The target is a bacterial thioredoxin-dependent peroxiredoxin.

Target sequence: MAFPKVGNLAPAFTLPDQNGKKVSLKDFKGKKNVVLYFYPKAKTPGCTVQACGIRDSYKAFEKKDTVVLGVSPDPVDKLKKFEENPKKEEAPLNFTLLSDDGHAIADKYGAWGPKKFMGKEFDGILRTTFIIGKDGRLKHVMDKVKTKTHHDDVLALIDELGLS

Starting minibinder sequence: GPKEMSPEALERIFDEMERLDKLFRSGKLSLKQVKEKFRKIVARVPKKVIENVLEGLGFNISYEDFTAFVREPKLQ

Computed backbone of the complex, before any changes:
Amino acid sequence: MAFPKVGNLAPAFTLPDQNGKKVSLKDFKGKKNVVLYFYPKAKTPGCTVQACGIRDSYKAFEKKDTVVLGVSPDPVDKLKKFEENPKKEEAPLNFTLLSDDGHAIADKYGAWGPKKFMGKEFDGILRTTFIIGKDGRLKHVMDKVKTKTHHDDVLALIDELGLS
Amino acid sequence: GPKEMSPEALERIFDEMERLDKLFRSGKLSLKQVKEKFRKIVARVPKKVIENVLEGLGFNISYEDFTAFVREPKLQ
């Protein structure tokens, strides 16, 4: 379970979004940078904070020719509910959520594996963000995600990497 | 129910449990100390909230296994 190497072509995928529409990484090659982030489960505290921060900042991502794809093992119908009502009495999400049922794409990205909790190991989604350039190549792996500042941290990295 | 945690309170529990885990992994808290702090959280926080937080942290553990683990003095 290792992250893909920065500079290599990012691993390919095709996954259904929250509407059941198939989305492939190749759809964005030559067109958009891709922020691909993995989170454990829709409608849970850290995952909601992360998604709402992206929602609130989405114009800044668009201005940098960047699409954000949020990936979790949740089924399509749960992702639709998360989009519509991410947090009580808040605006819906405004970006793509992808269903990775069985964590196969998380495996390909190294975003599934052992997590230590009080010295005991449990397998699960490793909260990780990948920045992929318009050329389809991996530019950065963010493996220490701070949910409250994630959106700002990623926007700053896009600029630092010269992708804006 | 009438005792539902606010979104802000739920986020604070998530942050506290994540912080305690990080303090343990960095060696700033012993296992005994971190279990003691988790036991206090379990005592005051509803089961469904703890389950939701564990899922958000990405831990594949049931509430029952988690509470048994933090309440046991033995780790071997």

All structures and effects on binding described here are computed predictions, not measurements.

The first candidate carries F69L in helix 4 of the binder, and its predicted affinity comes out ahead of the starting design's. Leucine lies against target M118 and K120, as phenylalanine did, while binder E11 loses its salt bridge to target K87, so the contacts do not explain the gain. This candidate becomes the reference, the best design so far, on which subsequent mutations are made.

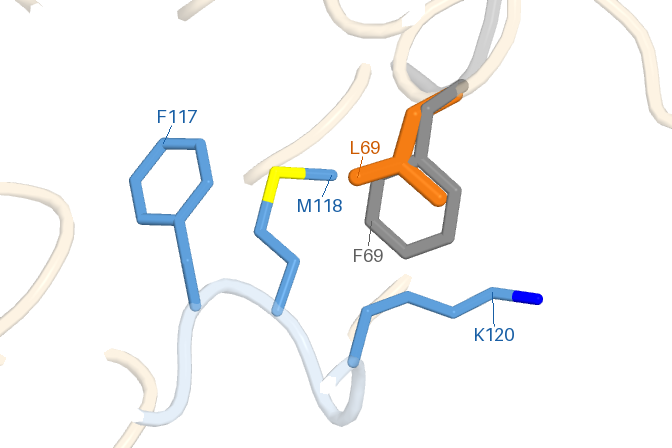
F69L beside target F117, M118 and K120, with the old side chain in gray, the new one in orange and target residues in blue. The close-ups each come from a single predicted structure, whose polar contacts are dashed; the discussion ignores those that don't recur across predictions.

Taken on its own, G56E in helix 3 is predicted to disfavor binding strongly. The glycine backbone hydrogen-bonds to target R127, whereas the glutamate variant cannot be placed reliably on the target. There may be no room for a side chain here, and glycine stays.

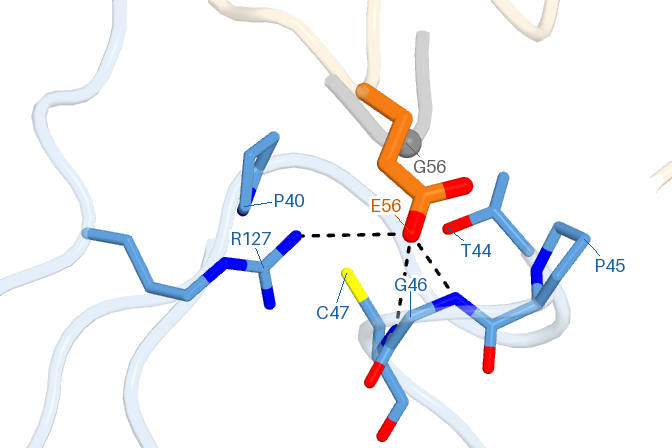
G56E near target P40, T44 to C47 and R127.

The I61L variant, altered in the loop after helix 3, is predicted to bind the target better. Isoleucine meets only target F122, while leucine also reaches F117 and K120. Moving the branch further along the side chain seems to improve nonpolar packing, although binder N52 loses its hydrogen bond to the target K43 backbone and binder L69 leaves target M118. I61L joins the reference.

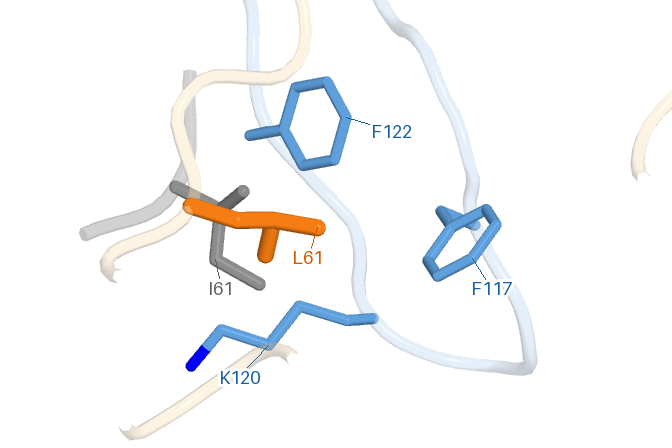
I61L with target F117, K120 and F122.

With E55D in helix 3, the modelled affinity comes out about even with the reference. Both acids rest against target K41 and form a salt bridge with it, suggesting that this pairing tolerates a shorter side chain. The reference keeps E55.

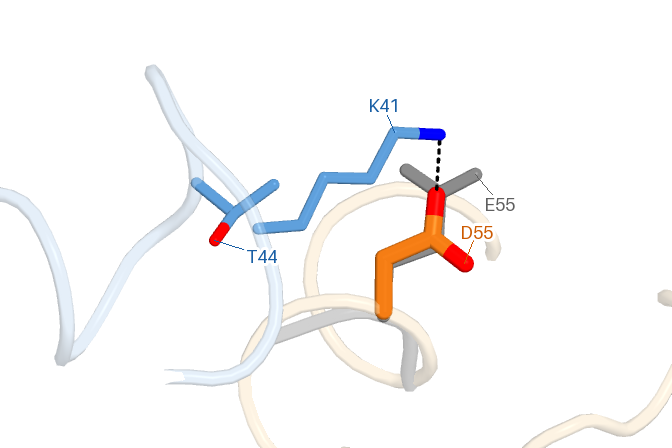
E55D beside target K41 and T44.

Together, F14D in helix 1 and V53F in helix 3 are predicted to disfavor binding heavily. Both original residues lie against target P45, and the variant yields no dependable complex. A charge beside the proline ring or crowding by the new phenylalanine could be responsible, and neither mutation is kept.

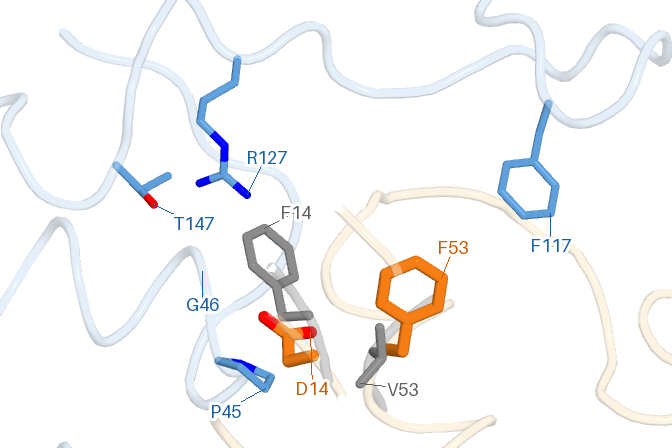
F14D and V53F with target P45, G46, F117, R127 and T147.

The candidate combining E11W in helix 1 with G58I in the loop is expected to bind far worse. Tryptophan adds contacts with target T48 and K87 but gives up a hydrogen bond to the target G46 backbone. Isoleucine presses on target F117 and F122, where glycine only skimmed the surface. The added bulk may shift the binder, since its P7 leaves target K87, its N52 leaves target T44, and its E55 loses the salt bridge to target K41. The pair is discarded.

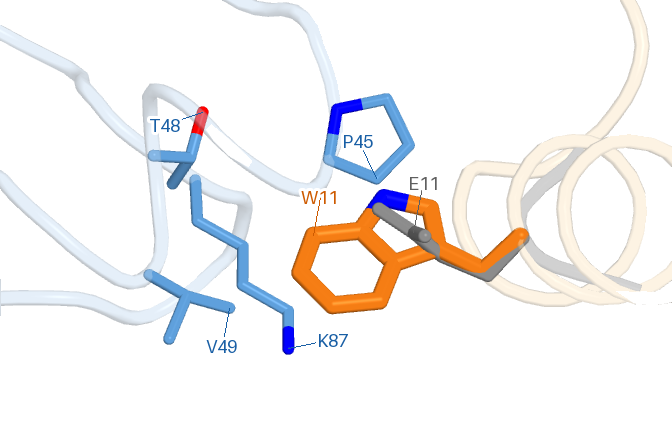
E11W with target P45, T48, V49 and K87, the old binder superposed on the new pose.

Set against the reference, the computed affinity of G56N comes out far behind. No credible binding arrangement emerges once the glycine bonded to target R127 is replaced. Asparagine is neutral, so charge alone cannot explain the earlier glutamate result, and limited space or backbone geometry is the likelier cause. G56 remains.

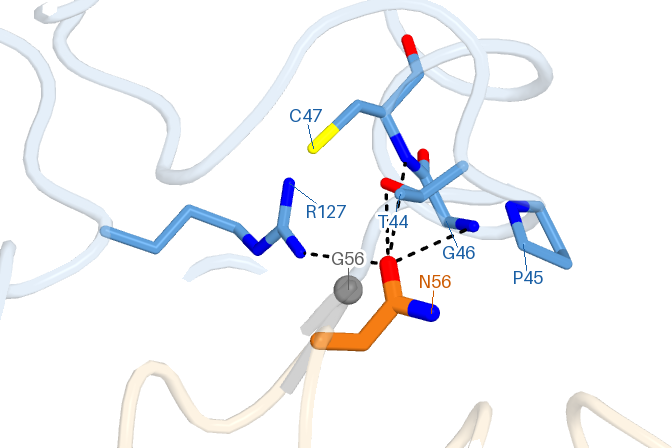
G56N near target T44 to C47 and R127.

As a pair, L10N and F14N in helix 1 appear to favor binding in the prediction. N10 only grazes target P45, against which leucine packed, and N14 keeps P45 but loses target G46. Binder E11 trades its contacts with those residues for the salt bridge to target K87, and binder N52 regains its hydrogen bond to target K43. Smaller side chains may let these polar contacts settle, though neither mutation can be credited alone. Both enter the reference.

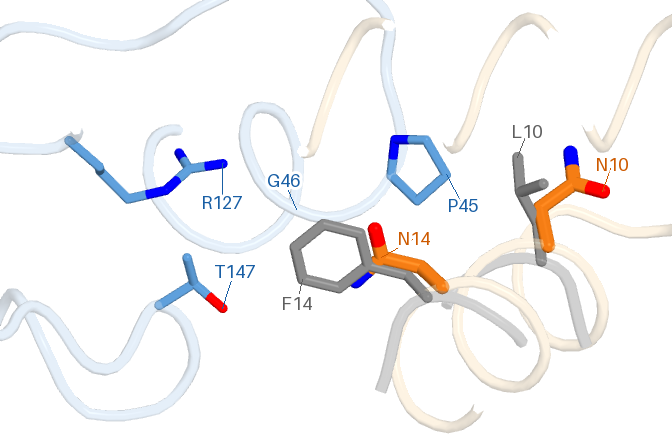
L10N and F14N with target P45, G46, R127 and T147.

The F38E variant, changed in helix 2, is predicted to bind much worse and is dropped. Phenylalanine covers target F117 and M118, while glutamate leaves the binder's placement uncertain. Burying a carboxylate against these nonpolar side chains probably strips away its water without offering a compensating partner.

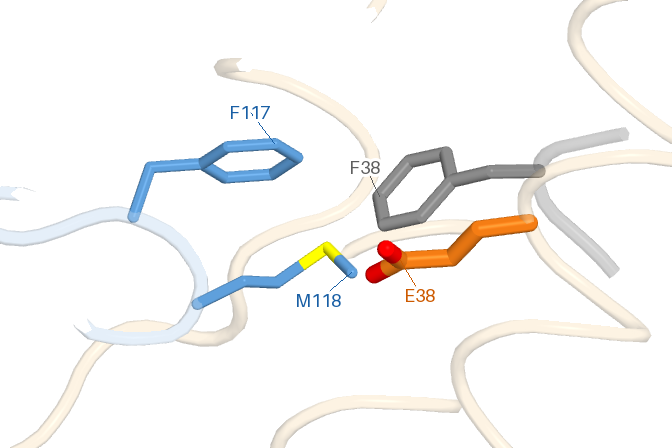
F38E beside target F117 and M118, the variant superposed on the earlier design's pose.

For D21T in helix 1, predicted affinity falls behind the reference. Aspartate lightly touches target K116 and F117; threonine brushes only F117, and binder L61 loses target F122. The acid may offer a loose attraction to K116, although no salt bridge is modelled. D21 is retained.

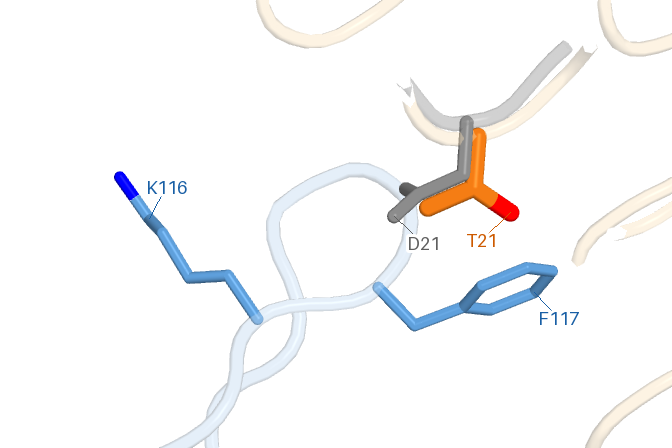
D21T next to target K116 and F117.

By itself, the loop mutation N60K appears binding-neutral in the calculation. Asparagine rests on target F122, whereas lysine makes only glancing contact with F122 and D123. This packing seems to contribute little, and the reference is unchanged.

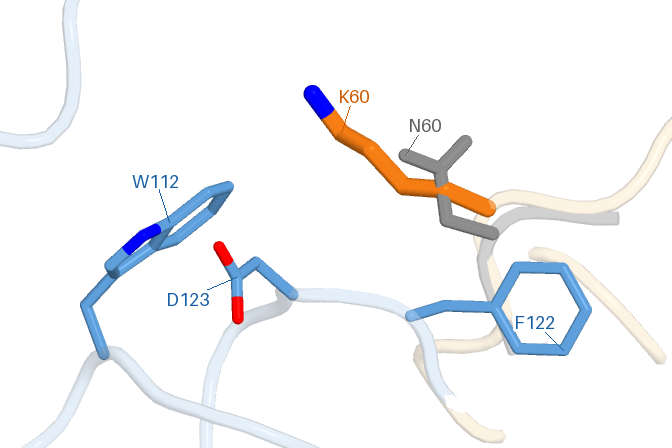
N60K with target W112, F122 and D123.

The P7E variant, in helix 1, is expected to bind about as well as the reference. Glutamate keeps proline's contact with target K87 and adds packing against K88, along with a hydrogen bond to its backbone. Water may compete for such an interaction, leaving little net benefit. P7 stays.

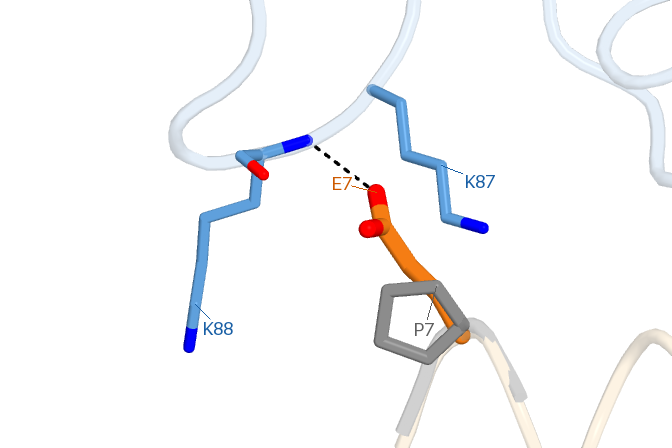
P7E beside target K87 and K88.

With F38I in helix 2 and F66L in helix 4, computed affinity is roughly level with the reference. I38 still covers target F117 and M118, L66 largely withdraws from F117, and binder L69 regains M118. Read alongside F38E, this suggests that position 38 needs a nonpolar side chain but not necessarily a ring. Neither mutation is carried forward.

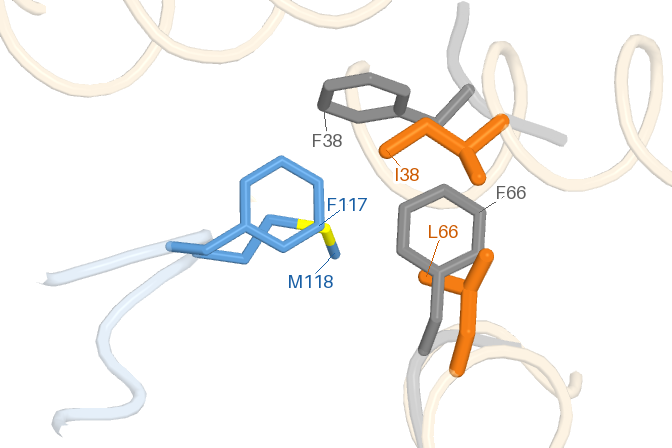
F38I and F66L with target F117 and M118.

Taken together, V34A and K35R in helix 2 are predicted to favor binding. Alanine scarcely reaches target M118, where valine packed, and arginine lies against M118 as lysine did. Binder V70 also loses contact with this methionine, so the contacts offer no clear reason for the improvement. The pair passes into the reference.

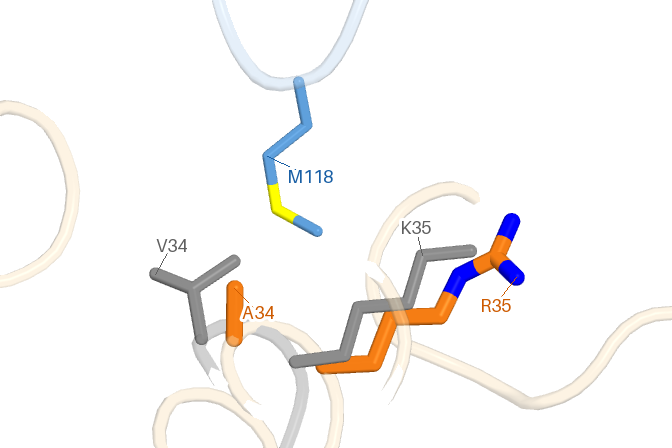
V34A and K35R around target M118.

The candidate with N52T in helix 3 and G58E in the loop binds far worse in the prediction. Threonine keeps the contact with target T44 but lacks the hydrogen bond to the K43 backbone. Unlike glycine, E58 packs against target P40, K115 and R127 and forms salt bridges with both basic residues. However, binder L57 loses its backbone hydrogen bond to K115, binder F59 leaves K115, and binder L61 leaves target K120. The new charge pairs may come at the expense of the loop's fit, though the mutations' effects cannot be separated. Both are discarded.

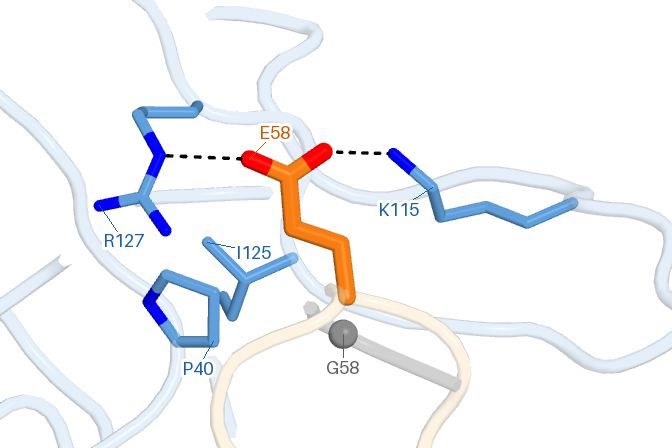
G58E among target P40, K115, I125 and R127.

When the reversion A34V accompanies F59L in the loop, modelled affinity comes out behind. Position 34 stays in marginal contact with target M118, which binder V70 regains. Phenylalanine at 59 spans target K115, F117 and F122, but leucine retains only F117, and binder L61 loses target K120. Loss of the broad ring is a plausible cause, although the reversion may contribute. The reference stands.

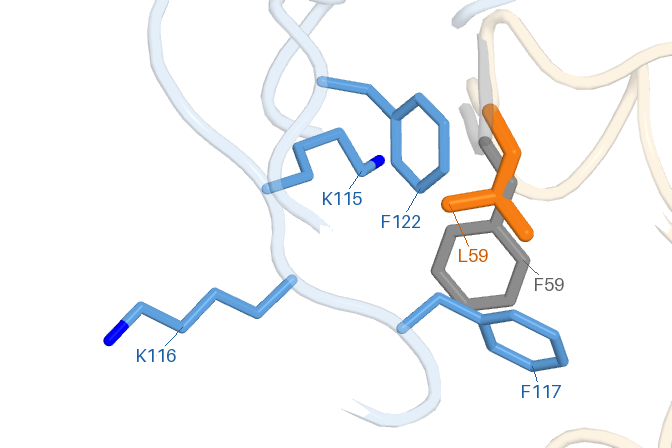
F59L with target K115, K116, F117 and F122.

In combination, D15P in helix 1 and N52R in helix 3 are predicted to disfavor binding severely. D15 forms a salt bridge with target K148 and N52 engages target K43 and T44, while the variant has no trustworthy bound structure. Proline may distort the helix, and arginine may be too long for its site. Neither is adopted.

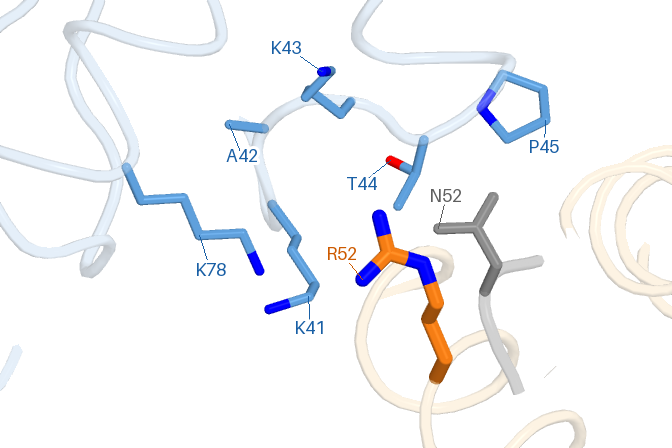
N52R near target K41 to P45 and K78.

The G56L variant is predicted to bind the target far worse and is set aside. Glycine's backbone bond to target R127 again gives way to an unresolved complex. A nonpolar side chain thus fares like the polar ones, consistent with a lack of space.

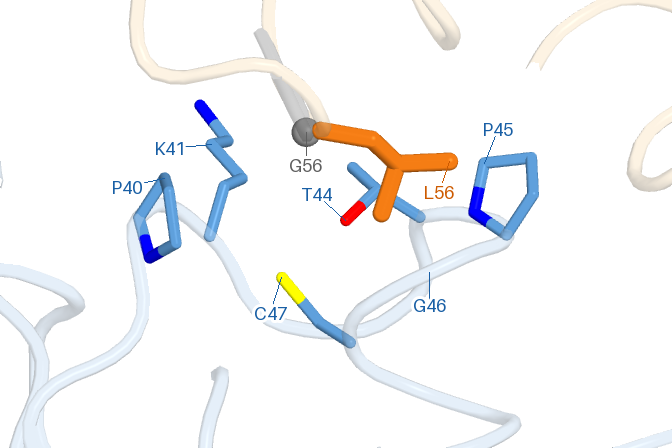
G56L near target P40, K41 and T44 to C47, the variant superposed on the earlier design's pose.

With F24L in helix 1 and G56V in helix 3, expected affinity falls far behind the reference. F24 ordinarily lies against target M118 and G56 bonds to target R127, but this variant cannot be positioned with confidence. The other replacements of G56 suggest that valine is sufficient cause, leaving the effect of F24L unknown. Neither is kept.

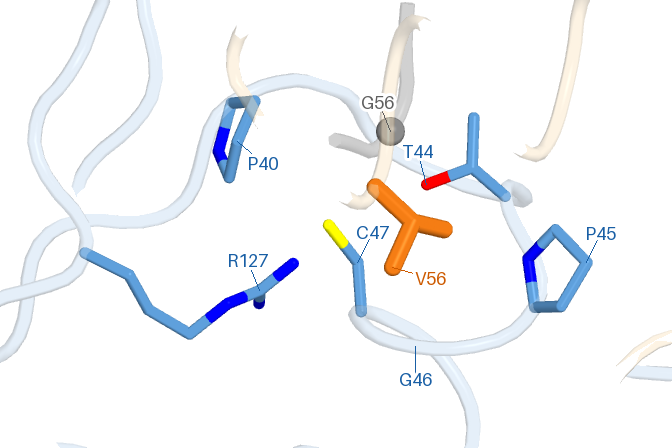
G56V near target P40, T44 to C47 and R127.

The best design overall carries L10N, F14N, V34A, K35R, I61L and F69L. It is predicted to bind far better than the starting design, and its interface is modelled with confidence.

Final sequence: GPKEMSPEANERINDEMERLDKLFRSGKLSLKQAREKFRKIVARVPKKVIENVLEGLGFNLSYEDFTALVREPKLQ

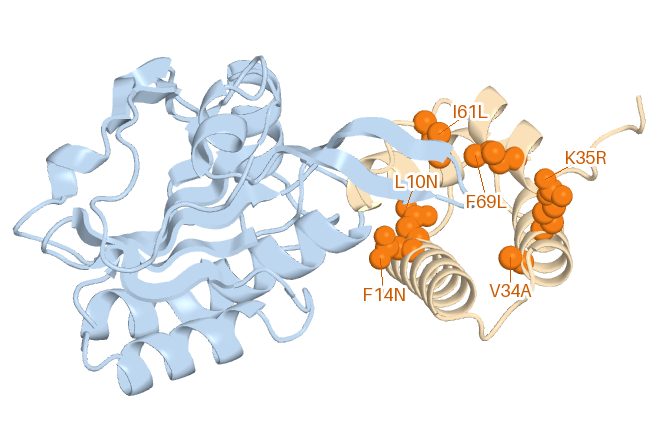
The whole final complex, with the target in pale blue, the binder in pale orange and side chains that differ from the start as orange spheres.

The predictions favor a binder that covers target F117, M118 and F122 with nonpolar side chains, supplied here by F24, F38, F59, L61, F66 and L69. Leucine is preferred to the starting residues at 61 and 69, and a ring probably helps at 59. Smaller hydrophobic residues are tolerated together at 38 and 66, but an acid at 38 is strongly disfavored. Beside target M118, binder A34 and R35 are favored as a pair.

They also favor a close backbone approach, with binder G56 and L57 hydrogen-bonded to target R127 and K115, respectively. Position 56 should remain glycine, as probably should 58, although it is changed only alongside other positions. Near target P45, asparagines at binder positions 10 and 14 are jointly favored, whereas aspartate at 14 combined with phenylalanine at 53 is best avoided.

Around these regions, the favored design pairs binder acids with target lysines: E8 and E11 with K87, D15 with K148, and either acid at 55 with K41. It also keeps aspartate at 21 and an asparagine at 52 that bonds to the target K43 backbone. Additional contacts alone do not raise predicted affinity, and those gained while the existing backbone bonds and packing are lost are best avoided.